Designing a small binder for a Paenibacillus phosphotransferase

This site on a Paenibacillus phosphotransferase poses a mixed chemical problem. It combines greasy helix surfaces, a strand edge with backbone groups available for hydrogen bonding, and loops that place aromatic rings near charged side chains. A 64-residue minibinder has to accommodate them all.

Target sequence: MEHTWEVNWNAARDSSERVRNLLQLQKSIINSLENDDFVPPLSAGWTHLDLWADNLLFEGDHLAAIVDFDRARYSFPALDLGRAILSGTLSEYGLHKDAVVAFTEGYRSVRSLPPGSILRAIKYVWCIESSWWIQPSIESFSVAPARFAEEMIHTAERWEQFDALLGDL

Starting binder: MSAKKLKQLAKILGEPGFEEALRDLARAYARGDEDALEALFEEMREKYGVKLLSREEVEEILRR

Structure prediction before any mutation:
């Protein structure tokens, strides 16, 4: 994270003030993680790794299909939780808490999920994906790249709000 | 996405059989074993009521 950030910061010398401010916000979050020992170990396991909305097909409220298993590998299943929640619940207005709670209740109906697991999953996905999406070219993204970049921005802007919103989960 | 849809998804993600299916799918993909993929897709449909589709299958359906 820190090396990639420095490369992006140096490349952003001529970028807009908005892009430079986003990179500074990202740096402040990275620094807070180093001081806070944020990253507890995730449990390893088989993971889909591409669970965003376009890979989920519904008939009414029934999940009819899951699509695209080409990226599935031994990784960290918490990444699937965080990716699905970001794709399904996050907008410019923040996380839709009732939807996050419903997701958590659904998961807990069949498998244990310790308190704090959802918040940690979201933050871990951000740590991985923001390195890719918060970069000098961010304003030129379109379609799917733009959507992922927006999720990284919204998460960064609400970093501490998510602690309060999801802390009891 | 609606709370009901996310609840349904989360139930599937929590099933121990889903992780096992991901393991077996990943291994079948790595060796190019189309018969094993087909059997695993059928098992998931029968056990959990959820179809597993490749991106190519979805695109073919949409072409009409």
């Amino acid at each position: 994270m820190e090396h990639t950030w420095e490369v992006n910061w140096n490349a952003a010398r001529d970028s807009s003030e908005r892009v430079r401010n986003l990179l500074q916000l990202q740096k402040s979050i990275i620094n807070s993680l180093e001081n806070d020992d944020f990253v507890p170990p995730l449990s390893a396991g088989w993971t889909h790794l591409d669970l965003w909305a376009d890979n989920l097909l519904f008939e009414g409220d029934h999940l009819a299909a899951i699509v695209d298993f080409d990226r599935a590998r031994y990784s960290f299943p918490a990444l699937d939780l965080g990716r699905a929640i970001l794709s399904g619940t996050l907008s410019e207005y923040g996380l839709h808490k009732d939807a996050v709670v419903a997701f958590t209740e659904g998961y807990r109906s069949v498998r244990s999920l310790p308190p704090g697991s959802i918040l940690r999953a979201i933050k871990y996905v951000w740590c991985i994906e923001s390195s890719w999406w918060i970069q000098p070219s961010i304003e030129s993204f379109s379609v799917a790249p733009a959507r992922f970049a927006e999720e990284m921005i919204h998460t960064a802007e609400r970093w501490e709000q998510f602690d309060a919103l999801l802390g009891d989960l | 996405m609606s709370a009901k849809k996310l609840k349904q998804l989360a139930k599937i993600l929590g099933e121990p059989g889903f992780e096992e299916a991901l393991r077996d799918l990943a291994r079948a993909y790595a060796r190019g074993d189309e018969d094993a993929l087909e059997a695993l897709f059928e098992e998931m449909r029968e056990k959990y009521g959820v179809k597993l589709l490749s991106r190519e299958e979805v695109e073919e359906i949409l072409r009409r």

Every structure here is computed, and every reported effect rests on a prediction of how well the two chains fit together, with nothing measured. Each variant is made from the best design so far and compared with it. Mutated residues always belong to the binder, and the residues they contact belong to the target.

1. Would L22F with R55K change how the binder holds the target? Leu22, in the second helix, rests against the target's Trp46, Thr47, His48 and Phe69, while Arg55 hydrogen-bonds to Asn55 and touches Asp68. Yes, predicted binding is weaker. Phe22 keeps the same neighbours, but Lys55 loses the hydrogen bond. Either an ill-fitting ring or the missing bond could be responsible, and both mutations are dropped.

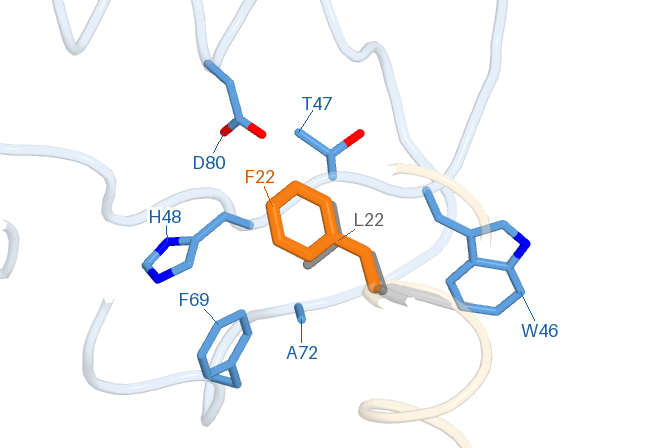
L22F beside the target's Trp46, Thr47, His48 and Phe69, with the old side chain gray, the new one orange and target residues blue. Each close-up shows one of several predicted models, with close polar atoms joined by dashes; the text goes by what most predictions agree on, which may be fewer bonds.

2. What do Q8L and R23W do to complex formation? Gln8, in the first helix, lies against the target's His62 and Leu63, and Arg23 leans on Trp46. Complex formation is predicted to be strongly disfavoured. Leu8 touches Asp61 instead, Trp23 still meets Trp46, and the binder's Glu19 and Leu22 lose contact with Gly45 and His48. Leucine may suit the polar loop poorly, or tryptophan may crowd its surroundings. Neither is kept.

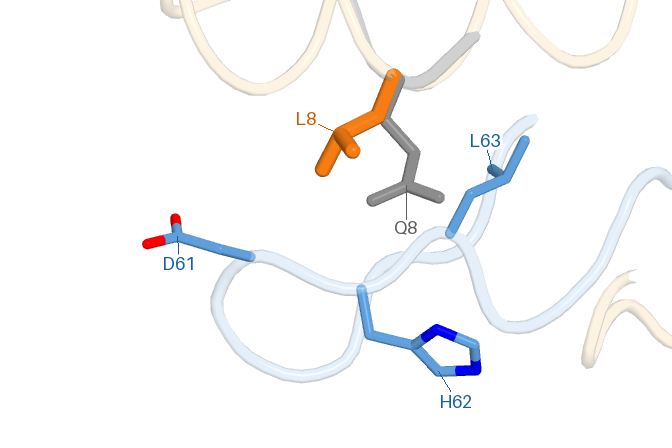
Q8L near the target's Asp61, His62 and Leu63.

3. Should I worry that K5V might wreck binding? Lys5, in the first helix, lies across the target's Phe58 and Asp61. No, the prediction seems to leave binding alone. Val5 keeps those partners and adds His62 and Leu63, though the binder's Gly49 loses a backbone hydrogen bond to His62. Gains and losses may cancel, and the starting design stays.

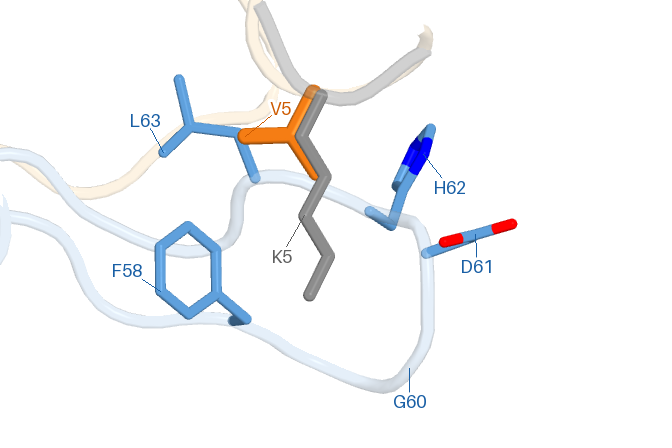
K5V with the target's Phe58, Asp61, His62 and Leu63.

4. What follows from F18V with L53N? Phe18 touches the target's Ile66, while Leu53, in the binder's strand, covers Ala65 and pairs its backbone with Ile66 and Asp68. Nothing, as predicted binding is about the same. Val18 has no steady partner, and Asn53 retains only the backbone bond to Ile66. The contacts do not explain why these losses cost so little. The pair is set aside.

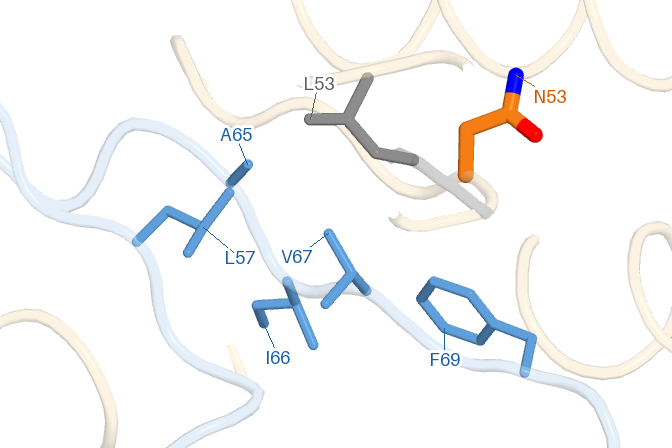
L53N alongside the target's Ala65, Ile66 and Val67.

5. Would S2Q with K7R make the binder hold on any differently? Ser2 only grazes the target's Asp61, and Lys7 lies along Ala102 and Gly106 on a target helix. No, predicted binding is essentially unchanged. Gln2 remains peripheral, while Arg7 gives up Gly106 and forms a salt bridge with Glu105. Water competes for exposed charges, which may limit that bridge's value. Neither mutation is kept.

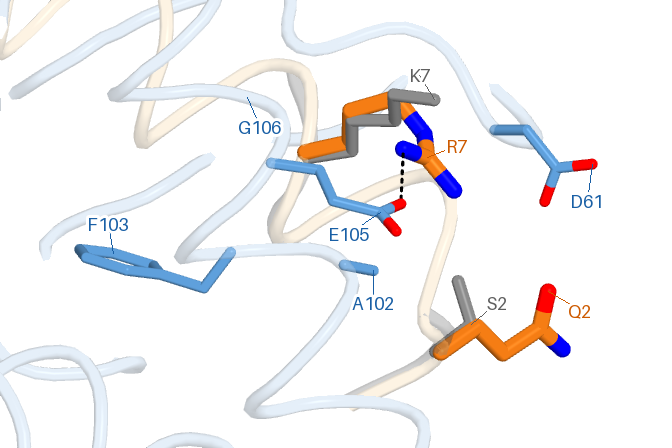
K7R and S2Q with the target's Asp61, Ala102, Glu105 and Gly106.

6. How does complex formation respond to K7R with L25M? Lys7 again starts on the target's Ala102 and Gly106, and Leu25 touches Phe69. It is predicted to be unaffected. The bridge to Glu105 reappears, and Met25 still meets Phe69, probably one greasy chain serving as well as another. The starting design stays.

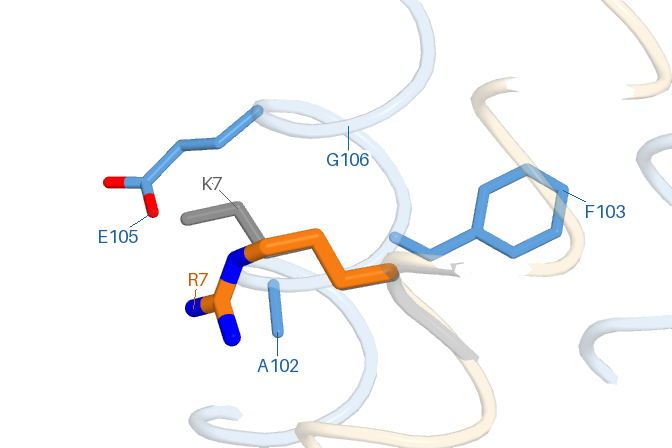
K7R beside the target's Ala102, Glu105 and Gly106.

7. Is there reason to fear L53I? Leu53 covers the target's Ala65 and makes backbone bonds to Ile66 and Asp68. No, modelled binding holds steady. Ile53 preserves all of this and also reaches Val67. Since the asparagine variant is tolerated too, backbone pairing may matter more here than the side chain. Leucine is retained.

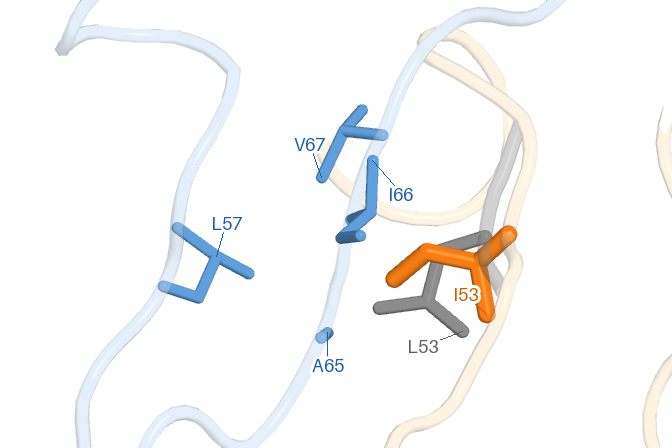
L53I next to the target's Ala65, Ile66 and Val67.

8. What verdict describes the effect of L6V with L13V? Leu6 sits against the target's Gly88, Ala99 and Phe103, and Leu13 nestles among Leu51, Leu81, Phe103 and Tyr107. None, according to the prediction. Val6 keeps its partners, whereas Val13 only brushes its hydrophobic patch. The contacts leave this tolerance unexplained, and both leucines remain.

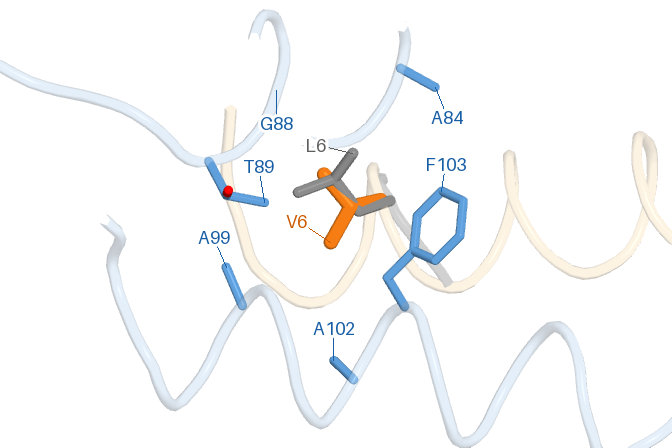
L6V among the target's Gly88, Ala99 and Phe103.

9. Would A3G with L52F alter the binder's grip? Ala3 just skims the target's Asp98, Ala99 and Ala102, while Leu52, in the strand, touches Phe69. Yes, predicted binding is stronger. Gly3 stays marginal, and Phe52 meets both Ile66 and Phe69. The binder's Tyr29 gains Asp70, while its Glu19 loses a salt bridge with Arg111. The larger ring plausibly fills out the hydrophobic cluster around Phe69, although the mutations' effects cannot be separated. Both enter the best design so far.

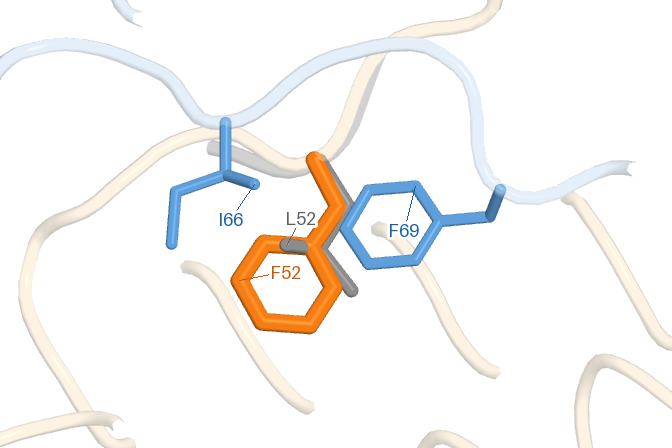
L52F with the target's Ile66 and Phe69.

10. What is the outlook for complex formation with L22Y? Leu22 sits among the target's Trp46, Thr47, His48 and Phe69. Complex formation is predicted to be disfavoured. Tyr22 has the same partners, while contacts shift along the binder's first helix. Both variants with a ring here fare worse, suggesting that this niche suits leucine's smaller, branched shape. Leu22 stays.

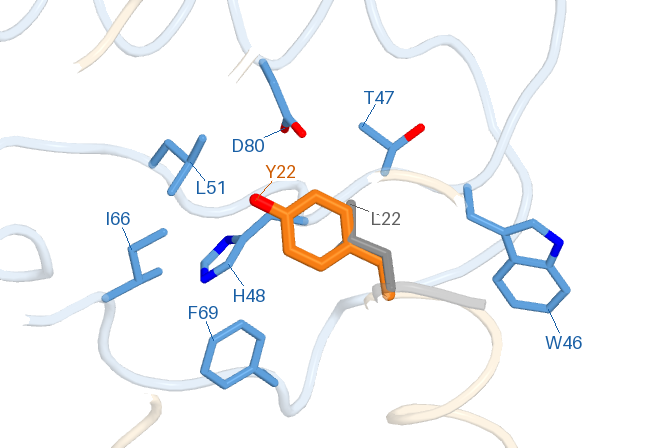
L22Y among the target's Trp46, Thr47, His48 and Phe69.

11. Could L6M spoil binding? In the best design so far, Leu6 touches the target's Ala99 and Phe103. No, predicted binding is much the same. Met6 keeps Phe103 and trades Ala99 for Ile85, Gly88 and Thr89, and the binder's Glu19 regains its bridge to Arg111. Given the valine variant, this spot seems to accept nonpolar chains of several lengths. The mutation is not adopted.

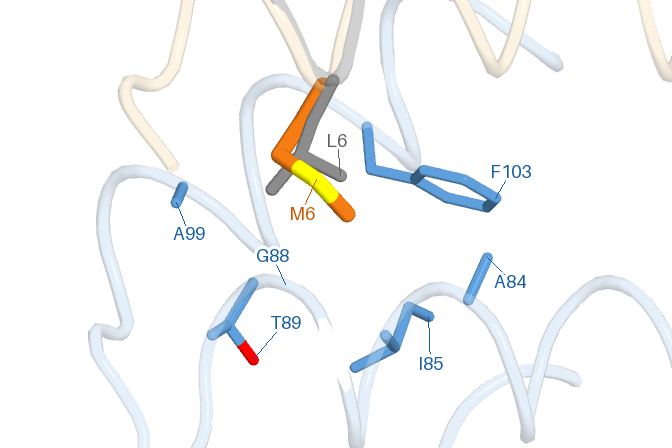
L6M with the target's Ile85, Gly88, Thr89 and Phe103.

12. What difference does R23K make? Arg23, in the second helix, leans on the target's Trp46. None is predicted. Lys23 makes the same contact, probably because either long, positively charged chain can lie against an aromatic ring. Arginine stays.

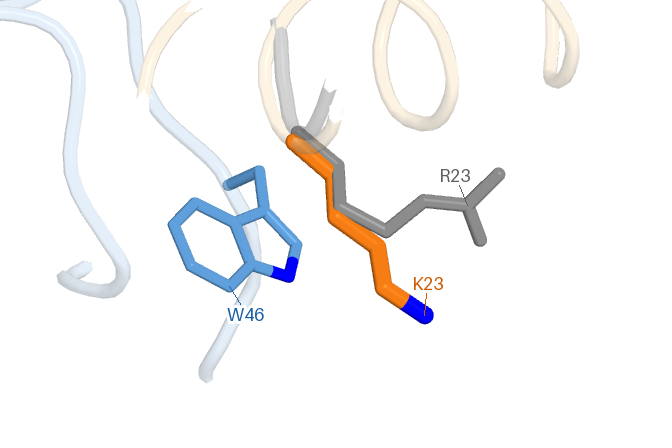
R23K beside the target's Trp46.

13. Would K5V change binding now that Gly3 and Phe52 are present? Lys5 still lies across the target's Phe58 and Asp61. Yes, the binder is predicted to hold more strongly. Val5 again adds His62 and Leu63, while the binder's Met1 gains Leu56 and its Leu9 gains Ile66. A compact nonpolar chain may let the helix settle closer to the target's strands. The same mutation is neutral in the starting design, so its benefit seems to depend on context. It joins the best design so far.

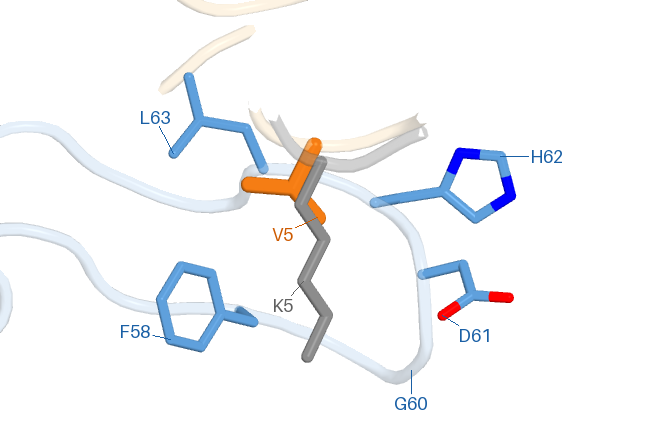
K5V against the target's Phe58, Asp61, His62 and Leu63.

14. What happens to complex formation with K11R? Lys11, in the first helix, touches the target's Gly106. It is predicted to be unaffected. Arg11 moves over to Val110 without forming a salt bridge, apparently exchanging one modest contact for another. Lysine stays.

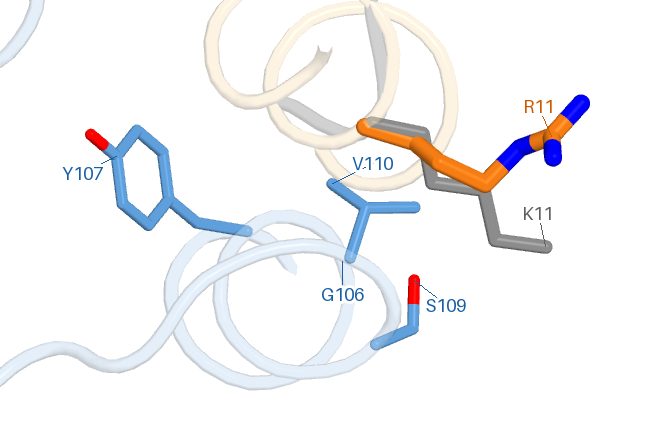
K11R near the target's Gly106 and Val110.

15. Should V50A worry me? Val50, just before the binder's strand, rests on the target's Leu63 and Ala65. Yes, binding is predicted to worsen. Ala50 scarcely reaches Leu63, Ala64 or Ala65, and new hydrogen bonds from the binder's Ser2 and Gln8 to Asp61 do not compensate. Removing valine's methyl groups probably leaves a gap beside the paired strands. Val50 is retained.

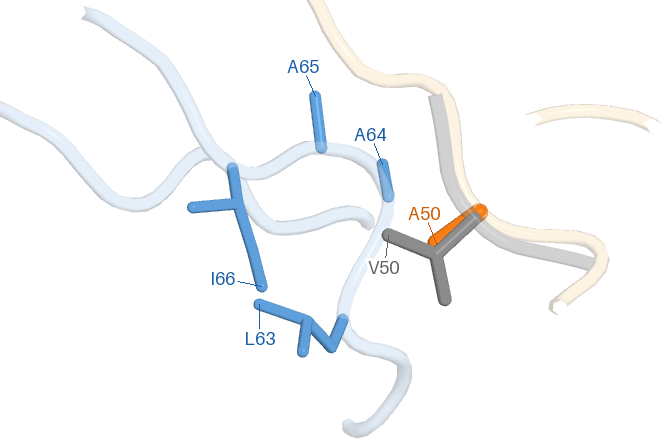
V50A by the target's Leu63, Ala64 and Ala65.

16. What verdict sums up the effect of K11R with R23K? Lys11 touches the target's Gly106, and Arg23 touches Trp46. None, in the prediction. Arg11 shifts to Val110 and Lys23 stays on Trp46. These charge-preserving swaps seem as harmless together as apart, and neither is kept.

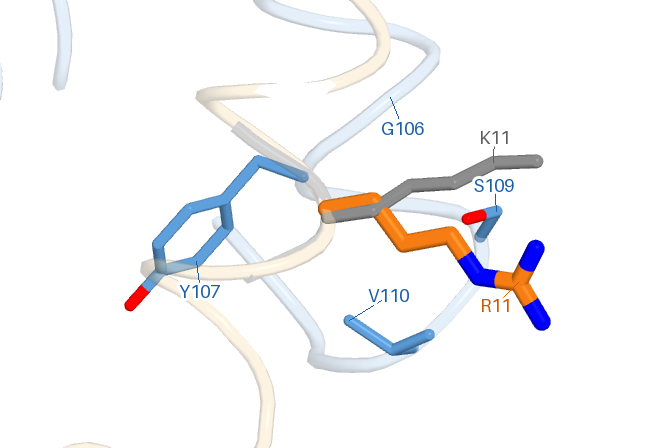
K11R with the target's Gly106 and Val110.

The best design overall is variant 13, carrying A3G, K5V and L52F. It is predicted to bind better than the start, and its interface is modelled with confidence.

Final binder: MSGKVLKQLAKILGEPGFEEALRDLARAYARGDEDALEALFEEMREKYGVKFLSREEVEEILRR

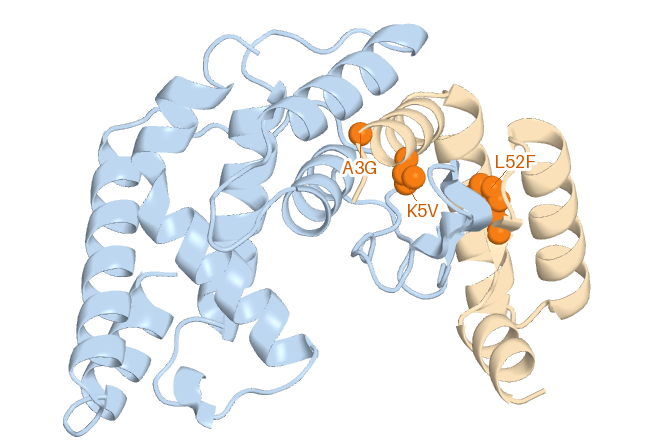
The whole final complex, with the target pale blue, the binder pale orange and side chains that differ from the start as orange spheres.

What does this target want from a binder? The predictions favor a first helix with a nonpolar face, in which Val5 and Leu9 meet the target's Leu63, and Leu6, Ala10 and Leu13 meet Phe103. The binder's Lys51 and Leu53 pair their backbones with the target's strand edge at Ala64, Ile66 and Asp68, supported by a side chain of valine's bulk at position 50. Around the target's Trp46 and Phe69, the predictions favor leucine at binder position 22 and, together with Gly3, phenylalanine at 52.

Lysine and arginine appear interchangeable at binder positions 7, 11 and 23, and extra salt bridges bring no clear predicted gain. The changes to avoid are an aromatic ring at 22, alanine at 50 and, above all, Q8L combined with R23W.